# Nanobody mutations at the surface of chloroplast IF-1

The binder studied here, a nanobody, covers a patch of strands and loops on chloroplast translation initiation factor IF-1 from Lamium purpureum. On this surface, leucine, methionine and proline side chains lie among charged aspartates and arginines. Every effect on binding described here, like every structure, is computed rather than measured.

Target sequence: MKEQKWIHEGLITESLPNGMFRVRLDNEDLILGYVSGKIRRSFIRILPGDKVKIEVSRYDSTRGRIIYRLRNKDSKD

Starting nanobody: QLQLVESGGGLVQAGGSMRLSCAASRNIANFLVGWHRQAPGKQRELVAKIDGDYIQYADSVKGRFTISRDNTKNTVYLQMNSLKVEDTAVYYCAAIDVRTSDDYWGQGTQVTVSS

Structure prediction before any mutation:
């Protein structure tokens, strides 16, 4: 059975070492978040107060993968 | 390295209670610790987690199960009350080091609830 994942919006509440964060989800759960290697190598930093999109397993909400930062999105085409 | 050892499982009648223990080989104050369970033929699922003062439960166990931690004994507990047959599963303790993202798993302990 394939593991199902949900995409949540979340608020970064705390930066932790090694690219980890505490993330408050839109359902009020608090989970650990990590970013991919690509995001970590970018000039974009994730800070407390930022909103993100995060992938979370429906069976295991201890950890999720931050896939997108919503803070300073350009609106131009 | 971190080693986790579960204990306290066994056979219990529906409506009964049981306490599981997860003993860690060293201090786990900076770890997110969770209890997971896997029934035969089902996906393993998170039952309860504790991260510092934050505690969360799966909806199926809210009000019946209580997770707690004793940092002086490097041990996390799962108190299970009002047990149901559907709670029958192997219960695993897992810990995530919040600083490194490494995770560690125990071997599991069987809980069997008979009607």
């Amino acid at each position: 059975m394939k593991e199902q994942k949900w995409i949540h919006e979340g608020l970064i509440t705390e930066s932790l070492p090694n690219g980890m964060f505490r993330v408050r989800l839109d359902n009020e759960d608090l989970i650990l978040g990590y970013v991919s290697g690509k995001i970590r190598r970018s000039f974009i930093r994730i800070l407390p107060g930022d909103k993100v999109k995060i992938e979370v397993s429906r069976y295991d909400s201890t950890r999720g993968r931050i896939i997108y930062r919503l803070r300073n999105k350009d609106s131009k085409d | 390295q971190l080693q986790l050892v579960e204990s306290g499982g066994g056979l219990v009648q529906a409506g009964g209670s049981m306490r599981l223990s997860c003993a860690a080989s060293r201090n786990i104050a900076n770890f997110l610790v969770g209890w997971h369970r896997q029934a035969p033929g089902k996906q393993r699922e998170l039952v309860a987690k504790i991260d510092g003062d934050y505690i969360q439960y799966a909806d199926s166990v809210k009000g019946r199960f209580t997770i707690s931690r004793d940092n002086t004994k490097n041990t996390v507990y799962l108190q299970m009350n009002s047990l149901k047959v559907e709670d029958t599963a192997v219960y695993y303790c897992a810990a995530i080091d919040v600083r490194t993202s490494d995770d560690y798993w125990g071997q599991g302990t069987q809980v069997t609830v008979s009607s």

Residues are numbered sequentially along each chain, without an antibody numbering scheme. Of the nanobody's three binding loops, CDR1 meets target Leu32 and Thr62, CDR2 meets target Arg22, Asp29, Leu30 and Ser61, and CDR3 meets target Pro17, Met20, Leu32 and Arg63. Each round tests a mutation on the incumbent, the best design so far, which is replaced only when a variant outranks it.

## Round 1: S101G

Q: Binder Ser101 in CDR3 rests against target Met20, and its backbone hydrogen-bonds to target Arg63. What does glycine do here?

A: Computed binding goes up, and S101G joins the incumbent. The backbone bond stays while the Met20 contact goes. Glycine may relieve crowding or allow a more comfortable backbone conformation.

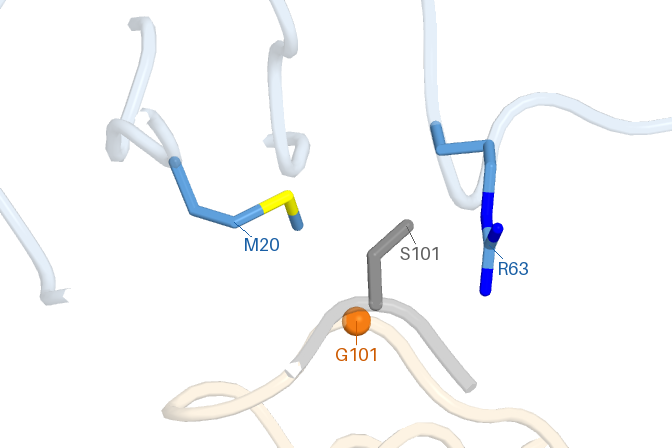
S101G beside target Met20 and Arg63, with the old side chain gray, the new residue orange and target residues blue. In every panel, a dashed line is a polar contact in that particular model; the text goes by what most predictions agree on, which may be fewer bonds.

## Round 2: R99D

Q: Binder Arg99 in CDR3 lies against target Pro17, with a backbone hydrogen bond to target Asn18. How does aspartate fare?

A: Predicted affinity decreases sharply, and the incumbent stays. The variant cannot be placed reliably. A short, charged side chain is probably a poor cover for the nonpolar proline ring.

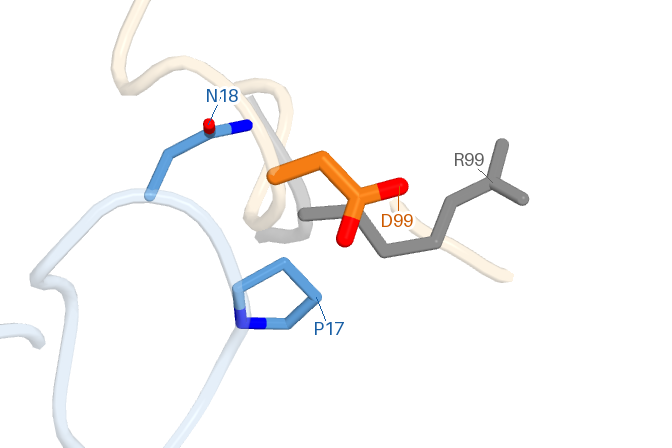
R99D laid onto the earlier pose, with target Pro17 and Asn18.

## Round 3: Q56S

Q: Binder Gln56 in CDR2 only grazes target Asp29. What follows when it becomes serine?

A: Computed binding goes up greatly, so the incumbent now carries S101G+Q56S. Ser56 hydrogen-bonds to Asp29, suggesting that the shorter side chain puts its donor at a better distance from the carboxylate.

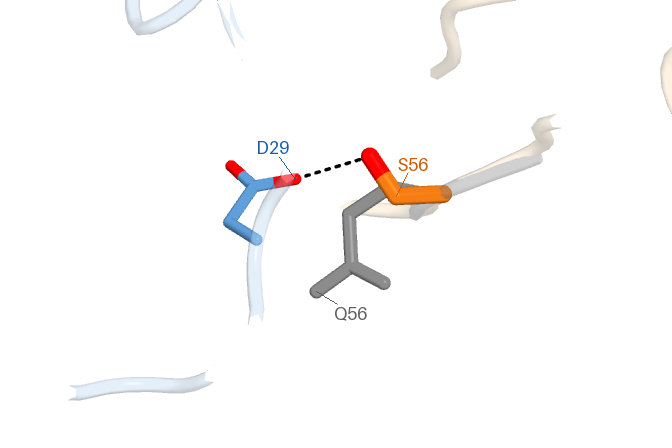
Q56S with target Asp29.

## Round 4: Y54K

Q: Binder Tyr54 in CDR2 lies across target Asp29 and Leu30, hydrogen-bonding to Asp29 and the Leu30 backbone. What happens with lysine?

A: Predicted affinity decreases steeply, and Tyr54 stays. No dependable pose emerges. Lysine could pair with an aspartate, but charge apparently cannot replace the ring and its hydroxyl.

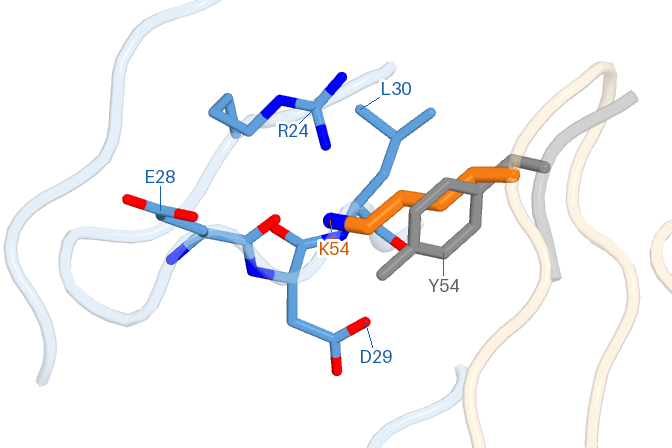
Y54K laid onto the earlier pose, near target Asp29 and Leu30.

## Round 5: L32S

Q: Binder Leu32 in CDR1 nestles against the target's own Leu32 and Thr62. How does serine compare?

A: Computed binding goes down a long way, so leucine is kept. The variant's placement is uncertain, but small, polar serine would probably leave a gap in the hydrophobic packing.

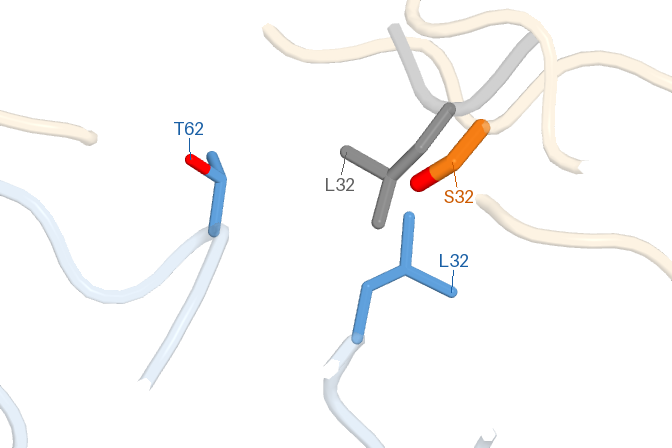
L32S with target Leu32 and Thr62.

## Round 6: G101D

Q: Binder Gly101 meets target Arg63 through a backbone hydrogen bond. What does an aspartate side chain change?

A: Predicted affinity decreases greatly, and glycine remains. A salt bridge to Arg63 is conceivable, yet no trustworthy pose appears. The position may lack room for the side chain.

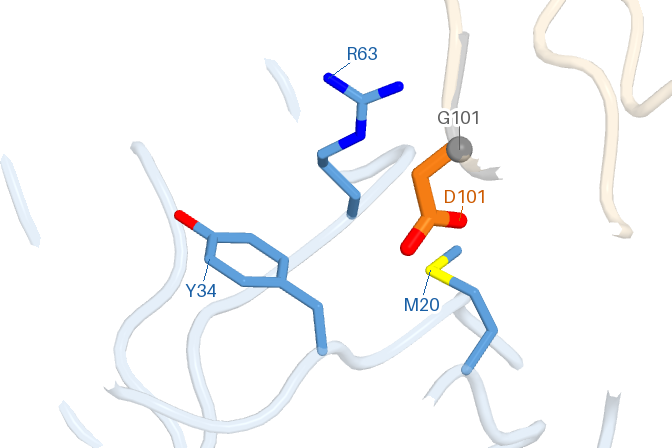
G101D laid onto the earlier pose, with target Met20, Tyr34 and Arg63.

## Round 7: Y54R

Q: Binder Tyr54 both touches and hydrogen-bonds to target Asp29 and Leu30. What does arginine do in its place?

A: Computed binding goes down sharply, leaving the incumbent in place. Arg54 still leans on Leu30, but the hydrogen bonds and the Asp29 contact vanish, which likely explains the loss.

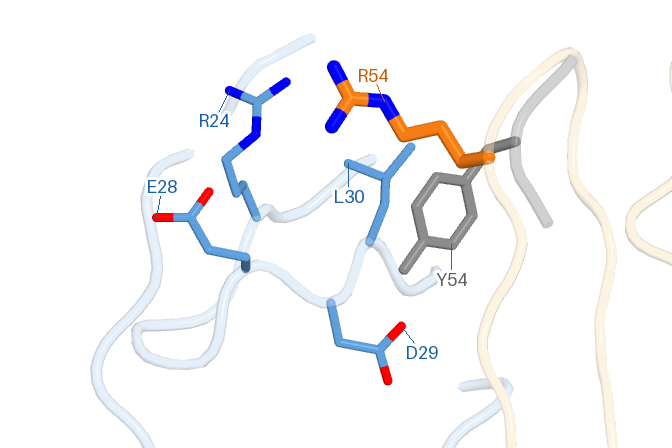
Y54R with target Arg24, Glu28, Asp29 and Leu30.

## Round 8: R99D

Q: With Ser56 now in the incumbent, binder Arg99 still contacts target Pro17 and Asn18. How does aspartate fare in this background?

A: Predicted affinity again decreases sharply, and Arg99 stays. The pose is once more unresolved, so the gain in CDR2 seems unable to offset this change in CDR3.

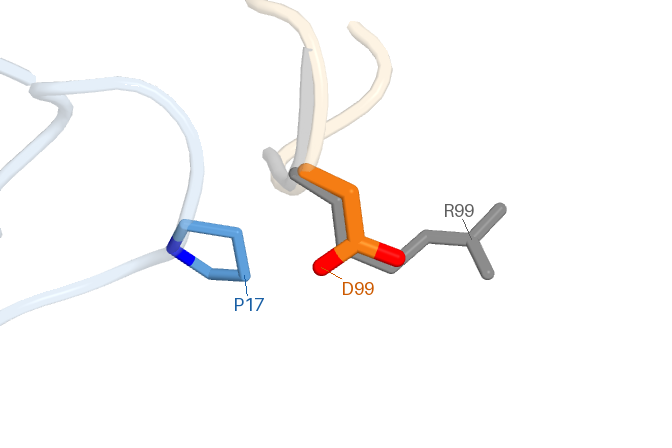
R99D laid onto the earlier pose, with target Pro17.

## Round 9: G101V

Q: Binder Gly101 offers only its backbone to target Arg63. What is the effect of valine?

A: Computed binding goes down heavily, and the mutation is dropped. Val101 touches target Met20 but loses the backbone bond to Arg63. Its branched side chain may push the loop out of position.

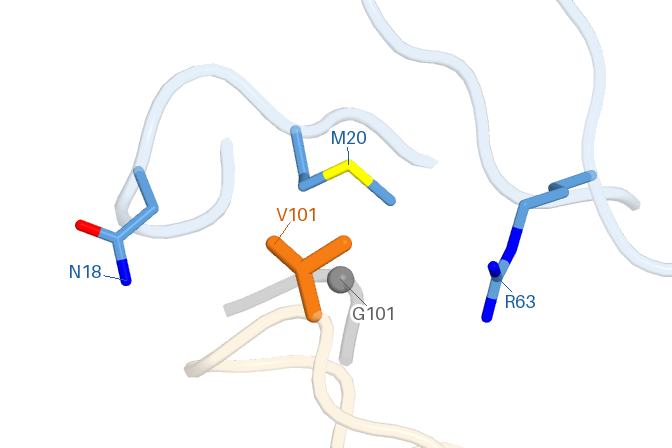
G101V with target Asn18, Met20 and Arg63.

## Round 10: Y54Q

Q: What happens when glutamine replaces binder Tyr54 against target Asp29 and Leu30?

A: The result is a large decrease in predicted affinity, and tyrosine stays. No convincing complex is modelled. An amide can form hydrogen bonds, but presumably lacks the ring's reach and packing surface.

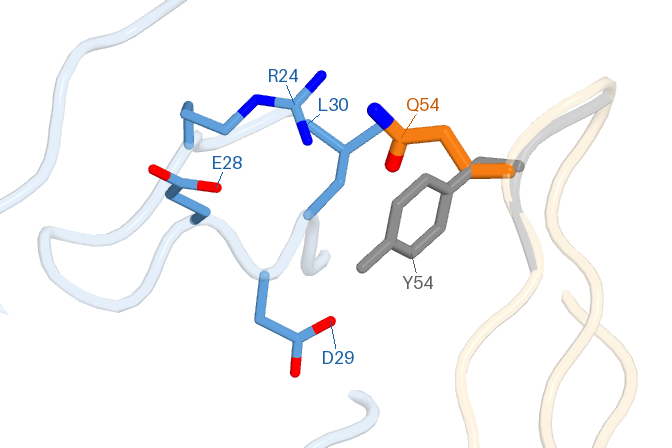
Y54Q laid onto the earlier pose, near target Asp29 and Leu30.

## Round 11: V98D

Q: Binder Val98 in CDR3 sits against target Leu32. How does similarly sized aspartate compare?

A: Computed binding goes down steeply, so valine is retained. The variant has no reliable pose. Burying a carboxylate against leucine probably strips away water without supplying a polar partner.

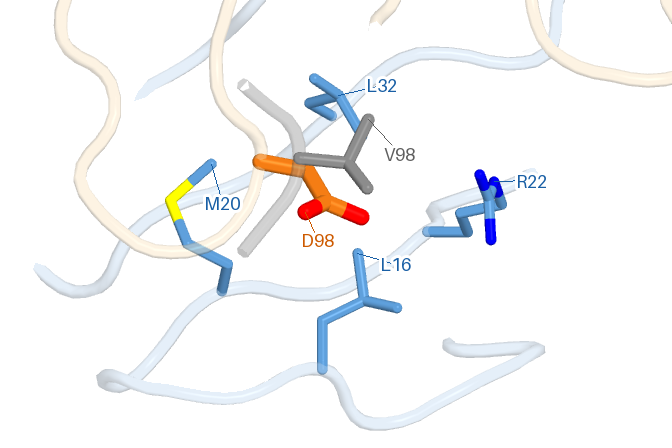
V98D laid onto the earlier pose, with target Leu16, Met20, Arg22 and Leu32.

## Round 12: A29G

Q: Binder Ala29 in CDR1 has no persistent contact with the target. What does removing its methyl group do?

A: Predicted affinity is essentially unchanged, and the incumbent keeps alanine. Glycine makes no lasting contact either, so the methyl group appears to matter little.

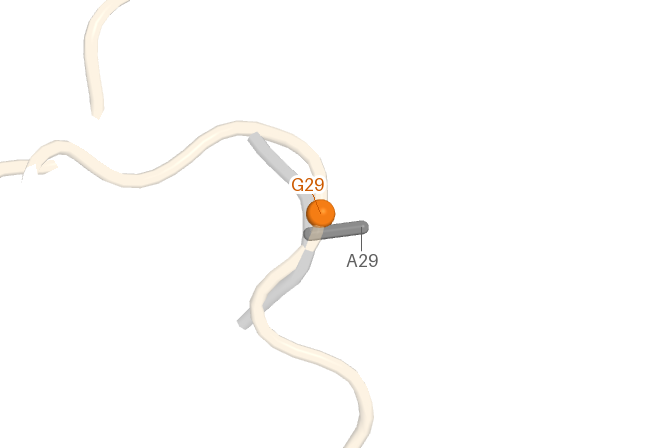
A29G, with no target residue close enough to draw.

## Round 13: I96P

Q: Binder Ile96 in CDR3 presses against target Leu32 and Arg63. What follows with proline?

A: Computed binding goes down greatly, and isoleucine stays. The bound arrangement becomes uncertain. Proline restricts the backbone and lacks an amide hydrogen, so it may distort the loop as well as reduce packing.

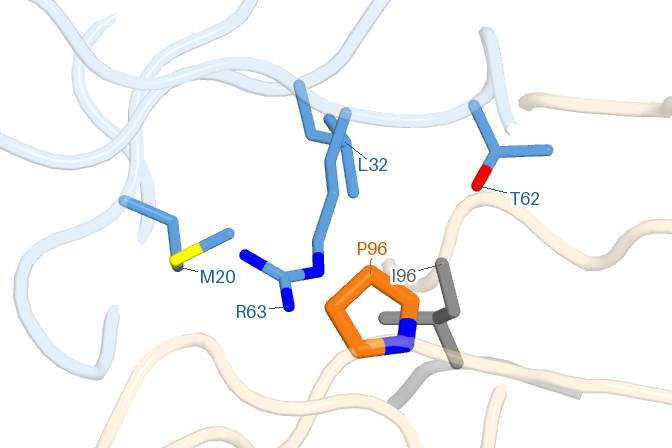
I96P with target Met20, Leu32, Thr62 and Arg63.

## Round 14: D51E

Q: Binder Asp51 in CDR2 forms a salt bridge with target Arg22. What does glutamate, one methylene longer, do?

A: Predicted affinity decreases sharply, and Asp51 is kept. The salt bridge survives and binder Thr100 gains a backbone hydrogen bond to target Asn18, but binder Ser56 loses its bond to target Asp29. The extra length may shift how the nanobody sits.

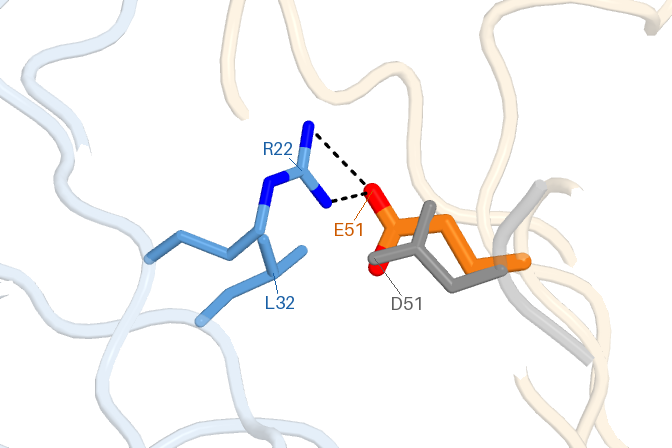
D51E with target Arg22 and Leu32.

## Round 15: R99Y

Q: Binder Arg99 covers target Pro17 and bonds through its backbone to target Asn18. How does tyrosine fare?

A: Computed binding holds about level, and the incumbent stands. Tyr99 preserves these contacts and also reaches target Leu16. Covering the proline seems to matter more here than positive charge.

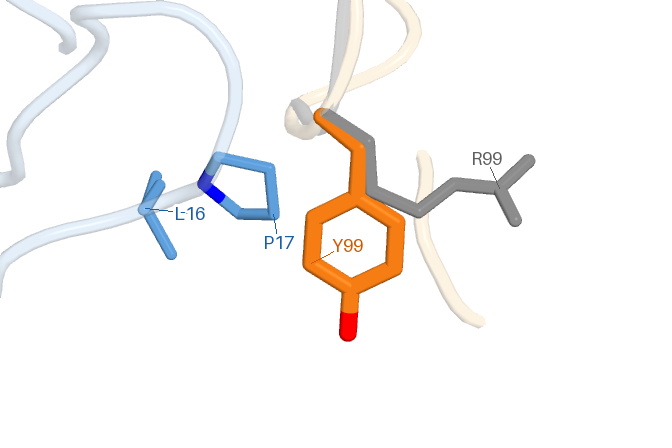
R99Y with target Leu16 and Pro17.

## Round 16: G101W

Q: Binder Gly101, whose backbone bonds to target Arg63, becomes tryptophan. What is the outcome?

A: Predicted affinity decreases greatly, so glycine stays. No credible pose is found, plausibly because the indole cannot fit where the backbone approaches the target so closely.

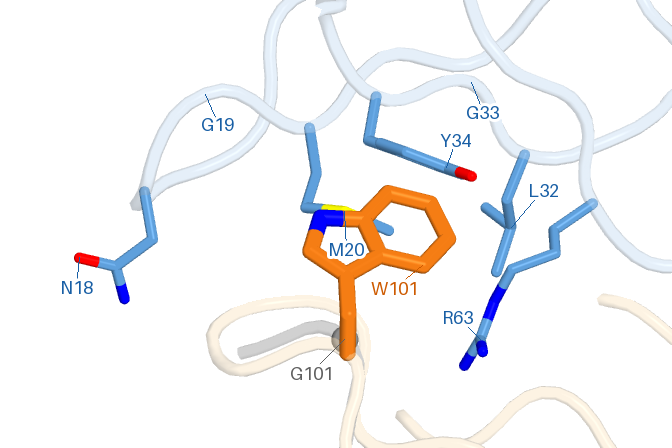
G101W laid onto the earlier pose, near target Met20, Tyr34 and Arg63.

## Round 17: G101Y

Q: What does tyrosine do in place of binder Gly101, beside target Arg63?

A: Computed binding goes down by a wide margin, and the incumbent is unchanged. This variant also lacks a settled pose, and crowding is again a likely cause.

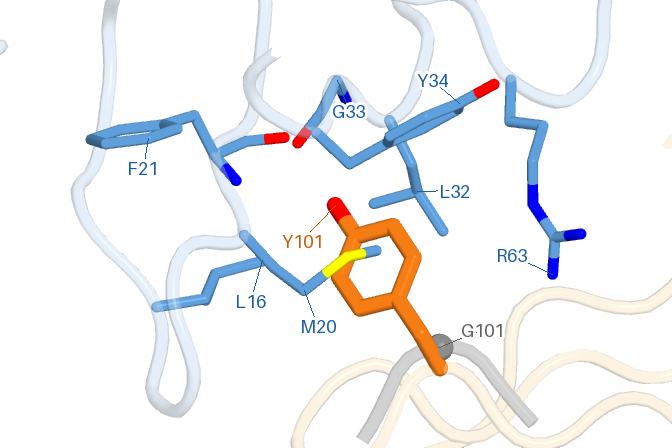
G101Y laid onto the earlier pose, near target Met20, Tyr34 and Arg63.

## Round 18: Y54N

Q: Binder Tyr54 spans target Asp29 and Leu30. How does asparagine compare?

A: Predicted affinity decreases steeply, and Tyr54 remains. The variant's position is unresolved. Asparagine is probably too short to reproduce tyrosine's packing and hydrogen bonds.

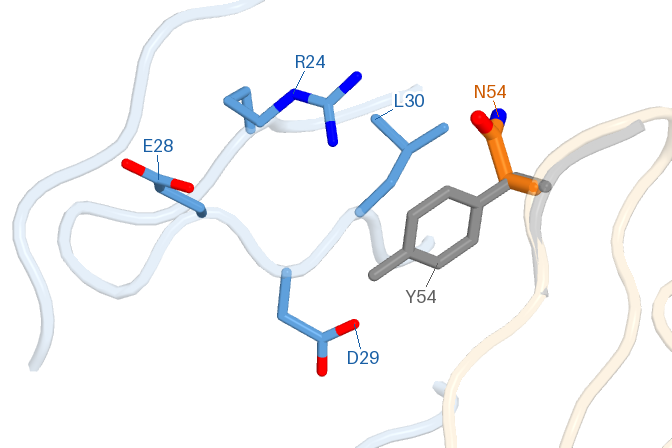
Y54N laid onto the earlier pose, near target Asp29 and Leu30.

## Round 19: D103E

Q: Binder Asp103 in CDR3 forms a salt bridge with target Arg63. What changes with glutamate?

A: Computed binding stays about the same, and the mutation is not carried forward. Glu103 keeps the bridge while approaching the like charge of target Asp60, apparently at little net cost.

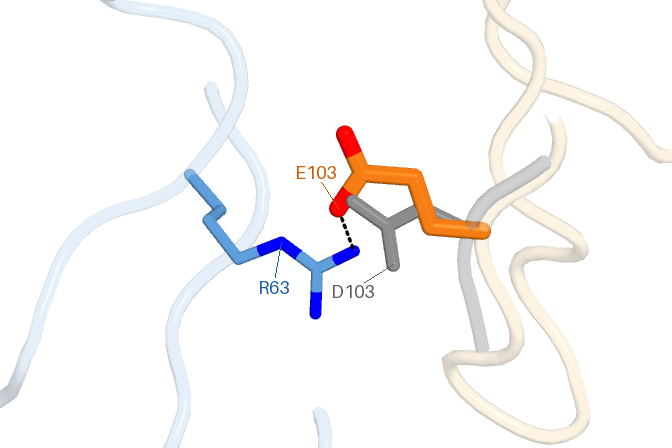
D103E with target Arg63.

## The resulting design: S101G+Q56S

The best design overall carries S101G+Q56S. Its predicted affinity is far higher than that of the start, and its interface is modelled with confidence.

Final nanobody: QLQLVESGGGLVQAGGSMRLSCAASRNIANFLVGWHRQAPGKQRELVAKIDGDYISYADSVKGRFTISRDNTKNTVYLQMNSLKVEDTAVYYCAAIDVRTGDDYWGQGTQVTVSS

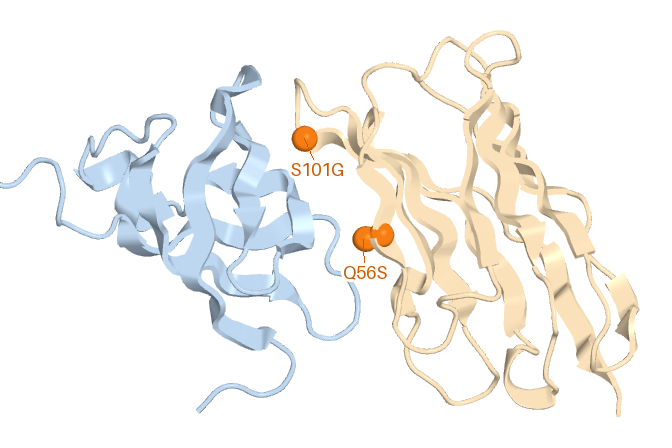
The whole final complex, with the target pale blue, the binder pale orange and the S101G+Q56S positions as orange spheres.

## What this target wants

The predictions favor nonpolar side chains around target Leu32, supplied by binder Leu32, Ile96 and Val98. Along target Asp29 and Leu30, they favor the ring and hydroxyl of binder Tyr54 and a short hydrogen-bond donor, Ser56. Binder Lys49 also pairs with target Asp29, and framework Gln43 and Leu46 meet target Tyr59, though no round tests these positions.

Acidic binder residues face the target's arginines: position 51 prefers aspartate opposite Arg22, while 103 accepts either acid opposite Arg63. Binder position 99 takes arginine or tyrosine over target Pro17, and 101 does best as glycine, with its backbone bonded to target Arg63.

In the binder, the predictions argue against a side chain at 101, replacing Tyr54, lengthening Asp51, serine at 32, proline at 96, and aspartate at 98 or 99.